Side-chain changes in a minibinder for RimM

The target is ribosome maturation factor RimM from Lacticaseibacillus paracasei: MPDYYDIGTIVNTHGIRGEVRVLVTTDFPADRFKVGNTVYVATSPKTALTIQSVREHKGLTLLTFKDYTDINQVLPFKGKKLQVTETALQPLDEGSYYYKDIIGLTVIDEQGQTLGKVNEILSPGPNDVWVIPRSGKSDILLPFLKSVVQSIDLDQKVAHVIVPEGLIDDAD

The starting design is a 74-residue minibinder: MTVLEKSDMFIDKSLEMAGLKLKDVMFRDYDNEYEEKNVLLMFLEIYDAKTKKELAFFFGIYEKGRLRAFPMNR

Folding the sequences together gives this model.
Amino acid sequence: MPDYYDIGTIVNTHGIRGEVRVLVTTDFPADRFKVGNTVYVATSPKTALTIQSVREHKGLTLLTFKDYTDINQVLPFKGKKLQVTETALQPLDEGSYYYKDIIGLTVIDEQGQTLGKVNEILSPGPNDVWVIPRSGKSDILLPFLKSVVQSIDLDQKVAHVIVPEGLIDDAD
Amino acid sequence: MTVLEKSDMFIDKSLEMAGLKLKDVMFRDYDNEYEEKNVLLMFLEIYDAKTKKELAFFFGIYEKGRLRAFPMNR
Repeated sequence: MPDYYDIGTIVNTHGIRGEVRVLVTTDFPADRFKVGNTVYVATSPKTALTIQSVREHKGLTLLTFKDYTDINQVLPFKGKKLQVTETALQPLDEGSYYYKDIIGLTVIDEQGQTLGKVNEILSPGPNDVWVIPRSGKSDILLPFLKSVVQSIDLDQKVAHVIVPEGLIDDAD
Repeated sequence: MTVLEKSDMFIDKSLEMAGLKLKDVMFRDYDNEYEEKNVLLMFLEIYDAKTKKELAFFFGIYEKGRLRAFPMNR
């Protein structure tokens, strides 16, 4: 028999389309609540479910499950533990940036124009967002993706970027 | 609007832009409130429900009552 590990408790339903609210009890929720993974509700016998969607906000986690699209299908799960097997455990410890190297970079677009300097890094996951303030205008909010950030020169403290169309909002 | 309502708008708009239907996909969204600037930042990973392959990836900004959604390659 596989060992099962608690990752949360289904505390309520949400809406009428089969979303459930989960009180998270794992230290690694991003790895445990991954789309496409099999999880188990601690019914008797256990109910195997495939995560279809995940929404996370301020400690609130909302899940839907493949083929469970109606509130009546998920009502029996209320109050039950949500579990994973040992083989589904994955650590979260990959991919941290060294923020001191990024803050202060001068950002230059594909036309050679200076957009400003990185002032702050936000980490909504899965990617960081660089905050580039502008005097009297909205901040430029650049996602740190290979399609956006083309190069970083730490010696000259410059980043070369391609700005997605419409990202810079000058409608102030 | 609540964060979840803004997230719903972003998901709906992203699916429309990608030509995808909710029933055919699996997805994961992320959000972060930049409260000092009254901005909501969002990402959305969209996967084929059968193959589990990534179909689309979106970045979203909700600011000044407007949602902007950007398809991204990663």

The site has two parts. The binder's first strand pairs with the target strand around Q52 to V54, while its sheet covers a largely nonpolar target surface that includes L122, P124, P126, V129, L141 and L167. All structures and binding outcomes here are computational predictions, and none comes from an assay.

The first step is D29L, in the first strand, where the aspartate shares a backbone hydrogen bond with target V54 and lies against target R55. Predicted binding is about the same, and the change is not kept. Leucine makes both contacts too, probably because backbone pairing needs no particular side chain.

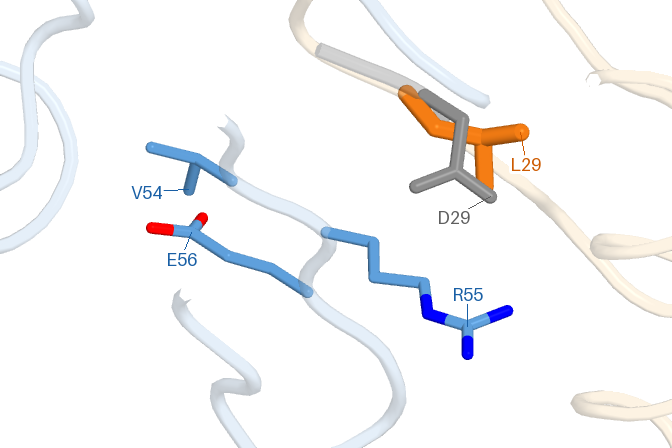
D29L is shown with the old side chain in gray, the new one in orange, and target V54, R55 and E56 in blue. Here and below, any dashes link polar atoms that lie close in one sampled model; a bond that most other predictions lack is treated as absent in the text.

Along the same strand, D31Y replaces an aspartate that hydrogen-bonds to target H57. This is expected to hurt, so D31 stays. The variant cannot be placed reliably, and any cost from losing that bond or adding a bulky ring is conjecture.

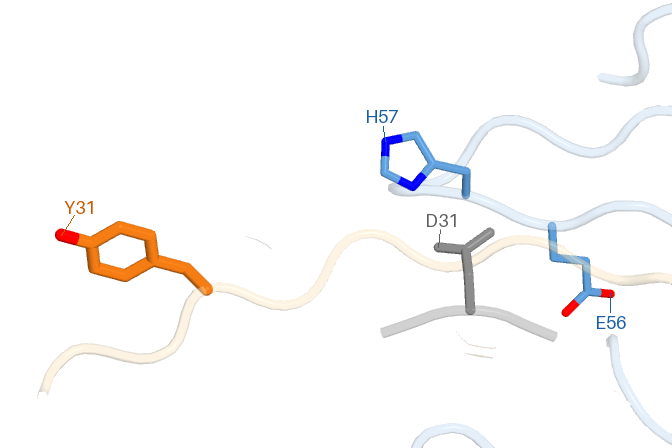
D31Y is overlaid on the earlier pose beside target E56 and H57.

F57E alters a third-strand phenylalanine that rests on target P126 and L145. It is computed to be strongly unfavorable and is dropped. No dependable pose emerges, but a carboxylate would plausibly be costly to bury against these nonpolar residues.

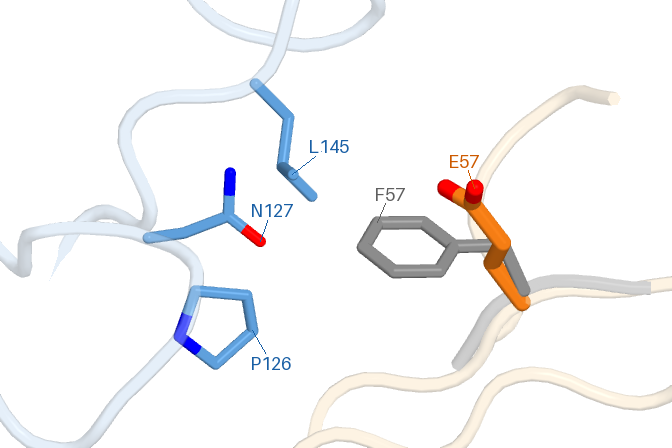
F57E is shown with target P126, N127 and L145.

N32Q lengthens a first-strand asparagine that touches target P124. The change is predicted to improve binding greatly, giving a new best design so far. Glutamine keeps that contact and hydrogen-bonds to the backbone of target S123, which its extra methylene probably brings within reach. The binder also shifts, losing contacts with target V35, R55 and H57, so the new bond may not be the whole explanation.

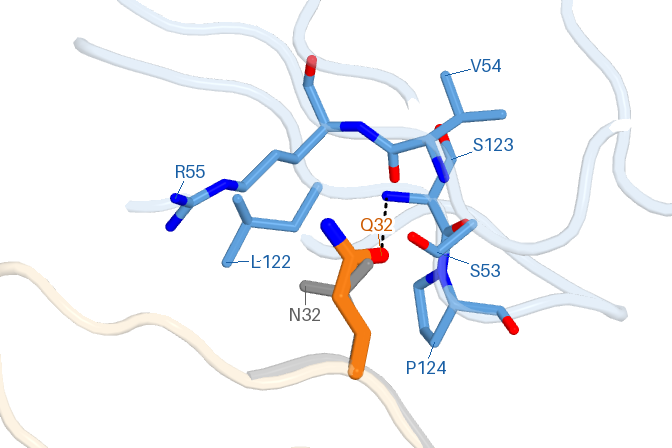
N32Q is shown near target L122, S123 and P124, with the old binder overlaid on the new pose.

On this background, R28Q replaces a first-strand arginine that now has no consistent target partner. The computed effect is neutral, and R28 stays. Glutamine only grazes target V35, suggesting that little is lost or gained.

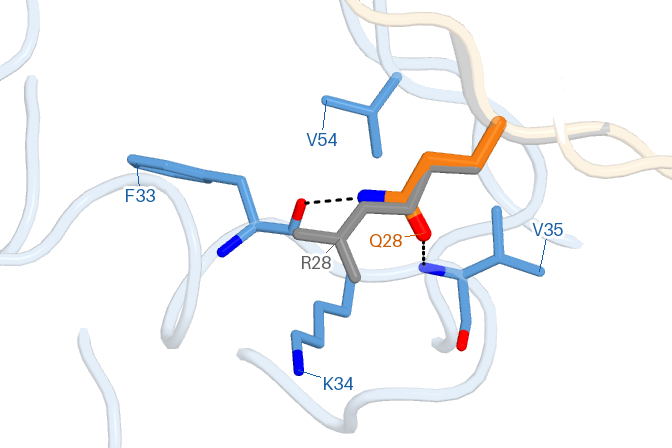
R28Q is shown with target F33, V35 and V54.

D29L is next tried alongside Q32, where the aspartate has no stable contact with the target. It is predicted to impair binding and is set aside. Leucine pairs with the backbone of target V54 and touches target R55, which does not explain the loss. Binder E36 does approach target E120, and those like charges may contribute.

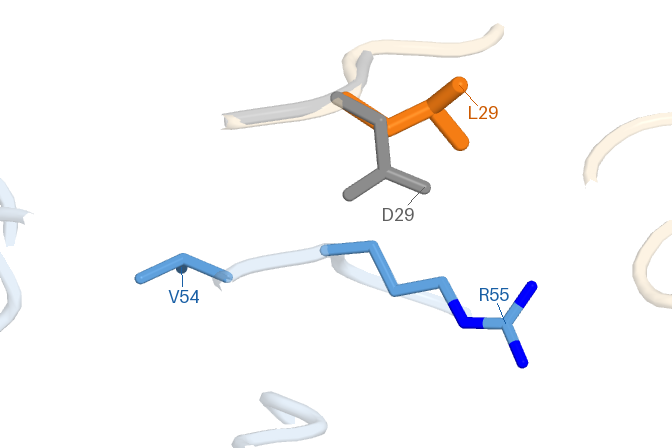
D29L is shown beside target V54 and R55.

Y30R changes a first-strand tyrosine lying on target G125 and P126. It is expected to hurt considerably, so the tyrosine remains. Arginine touches both residues and target E56, while the binder shifts and its helix regains contacts. A flat ring probably suits this glycine and proline surface better than a flexible, charged chain.

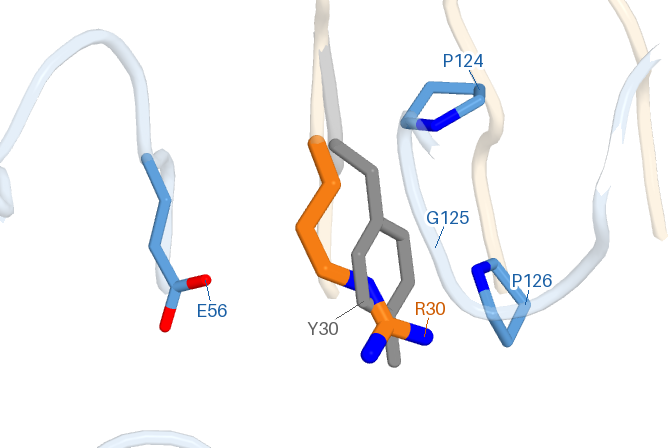
Y30R is shown with target E56, G125 and P126.

E35W puts tryptophan in place of a loop glutamate with no regular target contact. The prediction is essentially unchanged, and E35 is retained. Tryptophan leans on target R17, and binder K64 gains a salt bridge to target D172, but these peripheral contacts apparently add little.

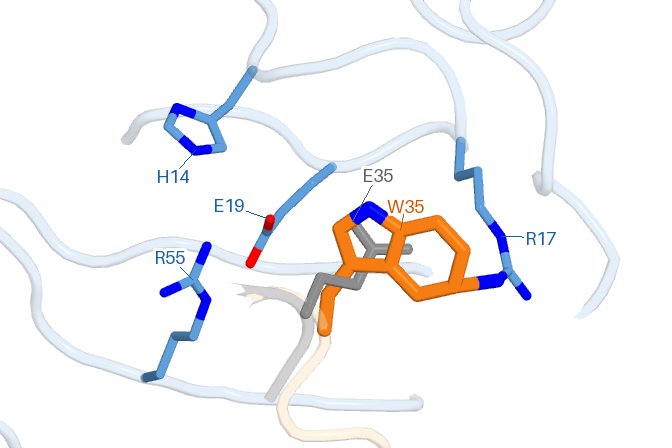
E35W is shown among target H14, R17, E19 and R55.

Y34L replaces a first-strand tyrosine that hydrogen-bonds to target E120 and sits against target E120, L122 and V131. The change is computed to be highly unfavorable and is discarded. Leucine reaches only target L122, and the pose moves. Tyrosine likely does two jobs here, covering nonpolar surface with its ring and engaging the carboxylate with its hydroxyl.

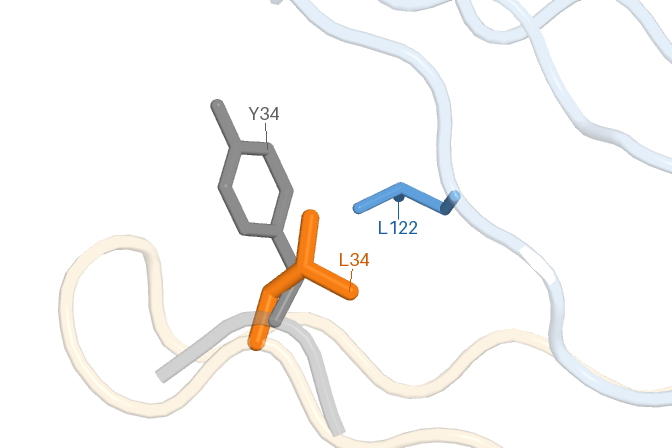
Y34L is shown beside target L122.

In the second strand, L41V shortens a leucine that contacts target L122, V129 and L141. This is expected to help, and V41 joins Q32 in the best design so far. Valine exchanges target L141 for P124 as the binder resettles. Binder Y30 now reaches target P124, binder Q32 meets target L122, and binder F59 covers target L141. A smaller, beta-branched side chain suits a strand and may let its neighbors sit closer.

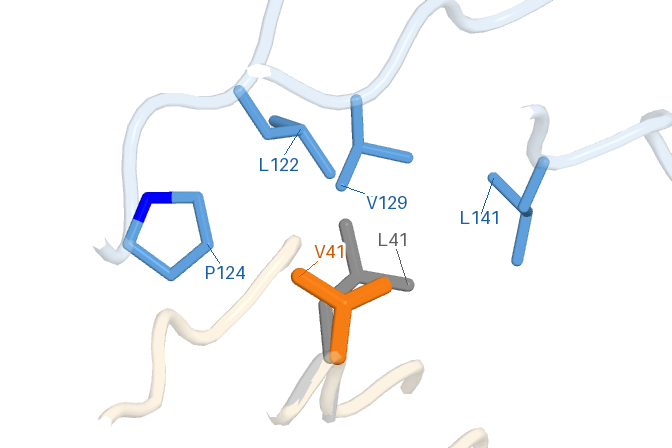
L41V is shown with target L122, P124, V129 and L141, with the old binder overlaid on the new pose.

M26L changes a first-strand methionine touching target V35 and Q52. Predicted binding is impaired, so M26 stays. Leucine touches the same two residues, and the contacts leave the difference unexplained.

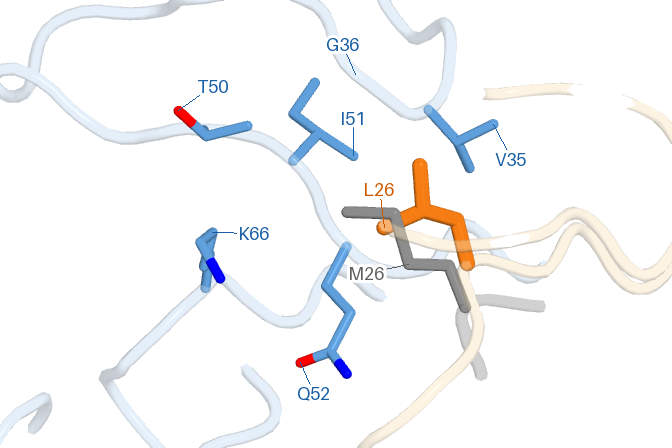
M26L is shown near target V35, G36 and Q52.

Y30N replaces the tyrosine that now spans target P124, G125 and P126. It is computed to be unfavorable and is not adopted. Asparagine touches only the glycine. Losing both prolines probably outweighs the polar contacts gained elsewhere with target R55 and K58.

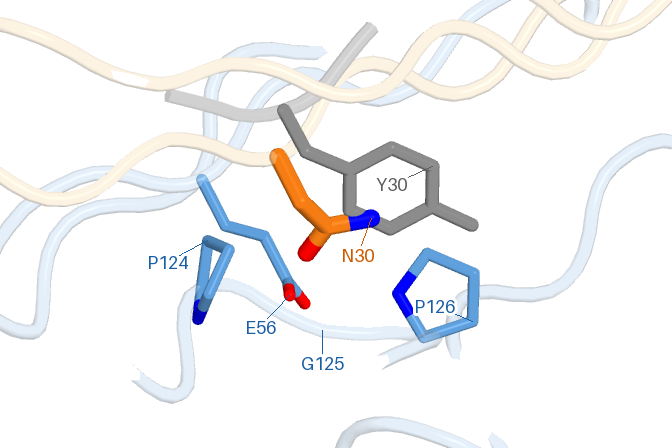
Y30N is shown with target P124, G125 and P126.

In the fourth strand, F70S changes a phenylalanine lying over target G166 and L167. It is predicted to impair binding severely, and F70 is kept. Serine still touches target L167 and hydrogen-bonds to the backbone of target E165, but binder R68 loses its bond to target G166. The new hydrogen bond seems a poor substitute for the ring's broad nonpolar face.

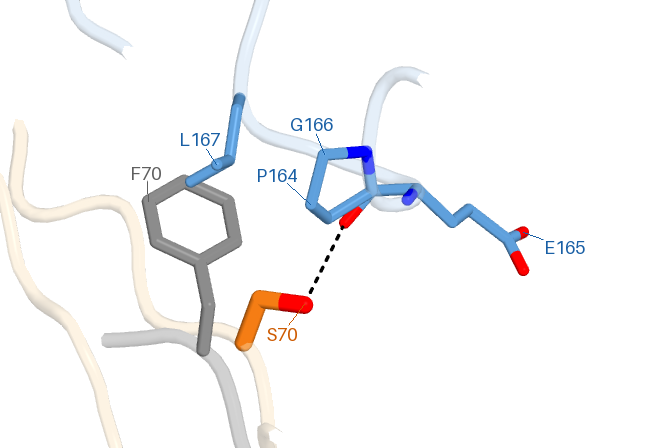
F70S is shown with target E165, G166 and L167.

Y30Q puts glutamine in place of the tyrosine on target P124 to P126. The change is expected to hurt and is dropped. Glutamine hydrogen-bonds to target E56 and touches target G125, but like asparagine it leaves the prolines, which is the likely cost.

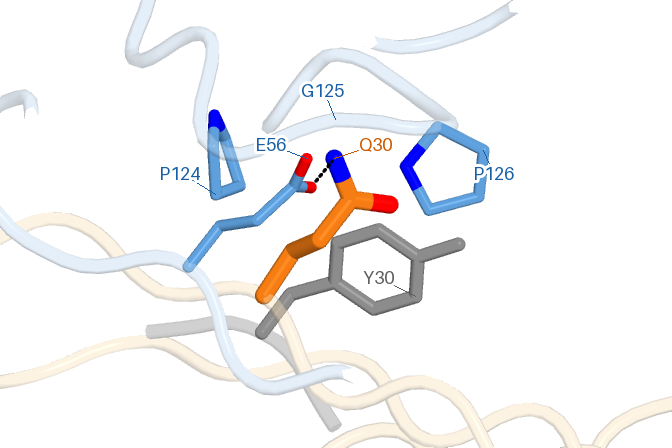
Y30Q is shown beside target E56, P124, G125 and P126.

Y30R is then tried with V41 present, replacing the same ring on that target loop. The computed outcome is unfavorable, and Y30 stays. Arginine keeps target G125 and P126 and forms a salt bridge with target E56, but misses target P124. Together, the variants here suggest that an aromatic face matters more than a polar partner.

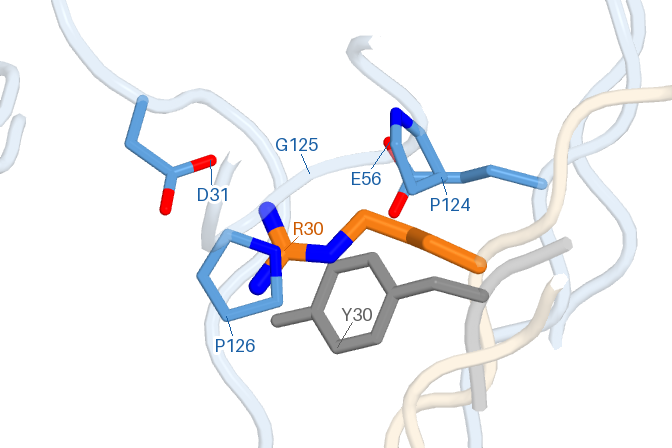
Y30R is shown with target E56, P124, G125 and P126.

I61W enlarges a third-strand isoleucine that rests on target L141. It is predicted to impair binding and is not carried forward. Tryptophan touches both target L141 and L167, but binder R68 loses its hydrogen bond to the latter's backbone. The large ring may crowd that interaction.

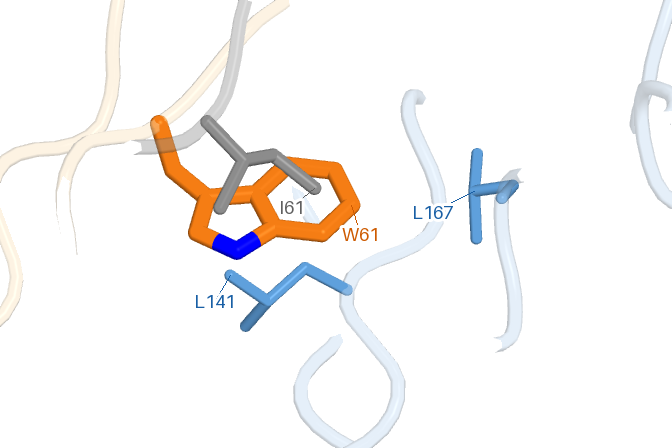
I61W is shown with target L141 and L167.

The best design overall is N32Q/L41V, which has a confidently modelled interface and is predicted to bind far better than the start: MTVLEKSDMFIDKSLEMAGLKLKDVMFRDYDQEYEEKNVLVMFLEIYDAKTKKELAFFFGIYEKGRLRAFPMNR

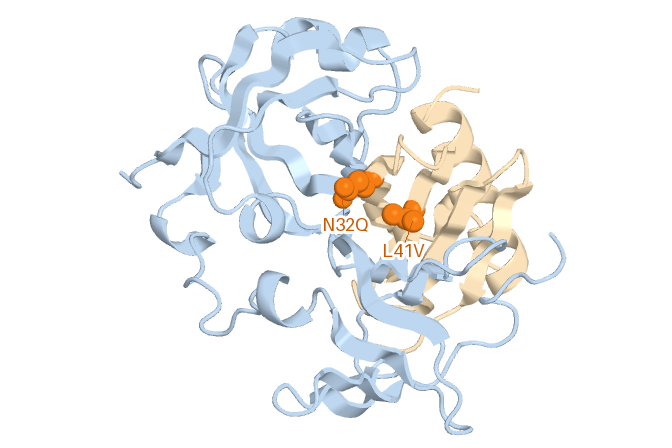
The final complex shows the target in pale blue and the binder in pale orange, with the side chains of binder Q32 and V41 as orange spheres.

The predictions favor a binder that fits closely around target L122 to P126. That means glutamine at binder position 32 to reach the target backbone, a compact valine at 41, and tyrosines at 30 and 34, the first to lie on the prolines and the second to combine packing with a bond to target E120. Phenylalanines at binder positions 57 and 70 suit the nonpolar patches at target L145 and L167, and M26 and I61 are preferred to the replacements tried.

In the final model, binder F27 and D29 pair with the target strand, and binder F43 and F59 cover target V129 and P143, though these three phenylalanines are never varied. The predictions argue against trading interface rings for polar, charged or smaller side chains, even for a new hydrogen bond or salt bridge, and against bulky rings at binder positions 31 and 61.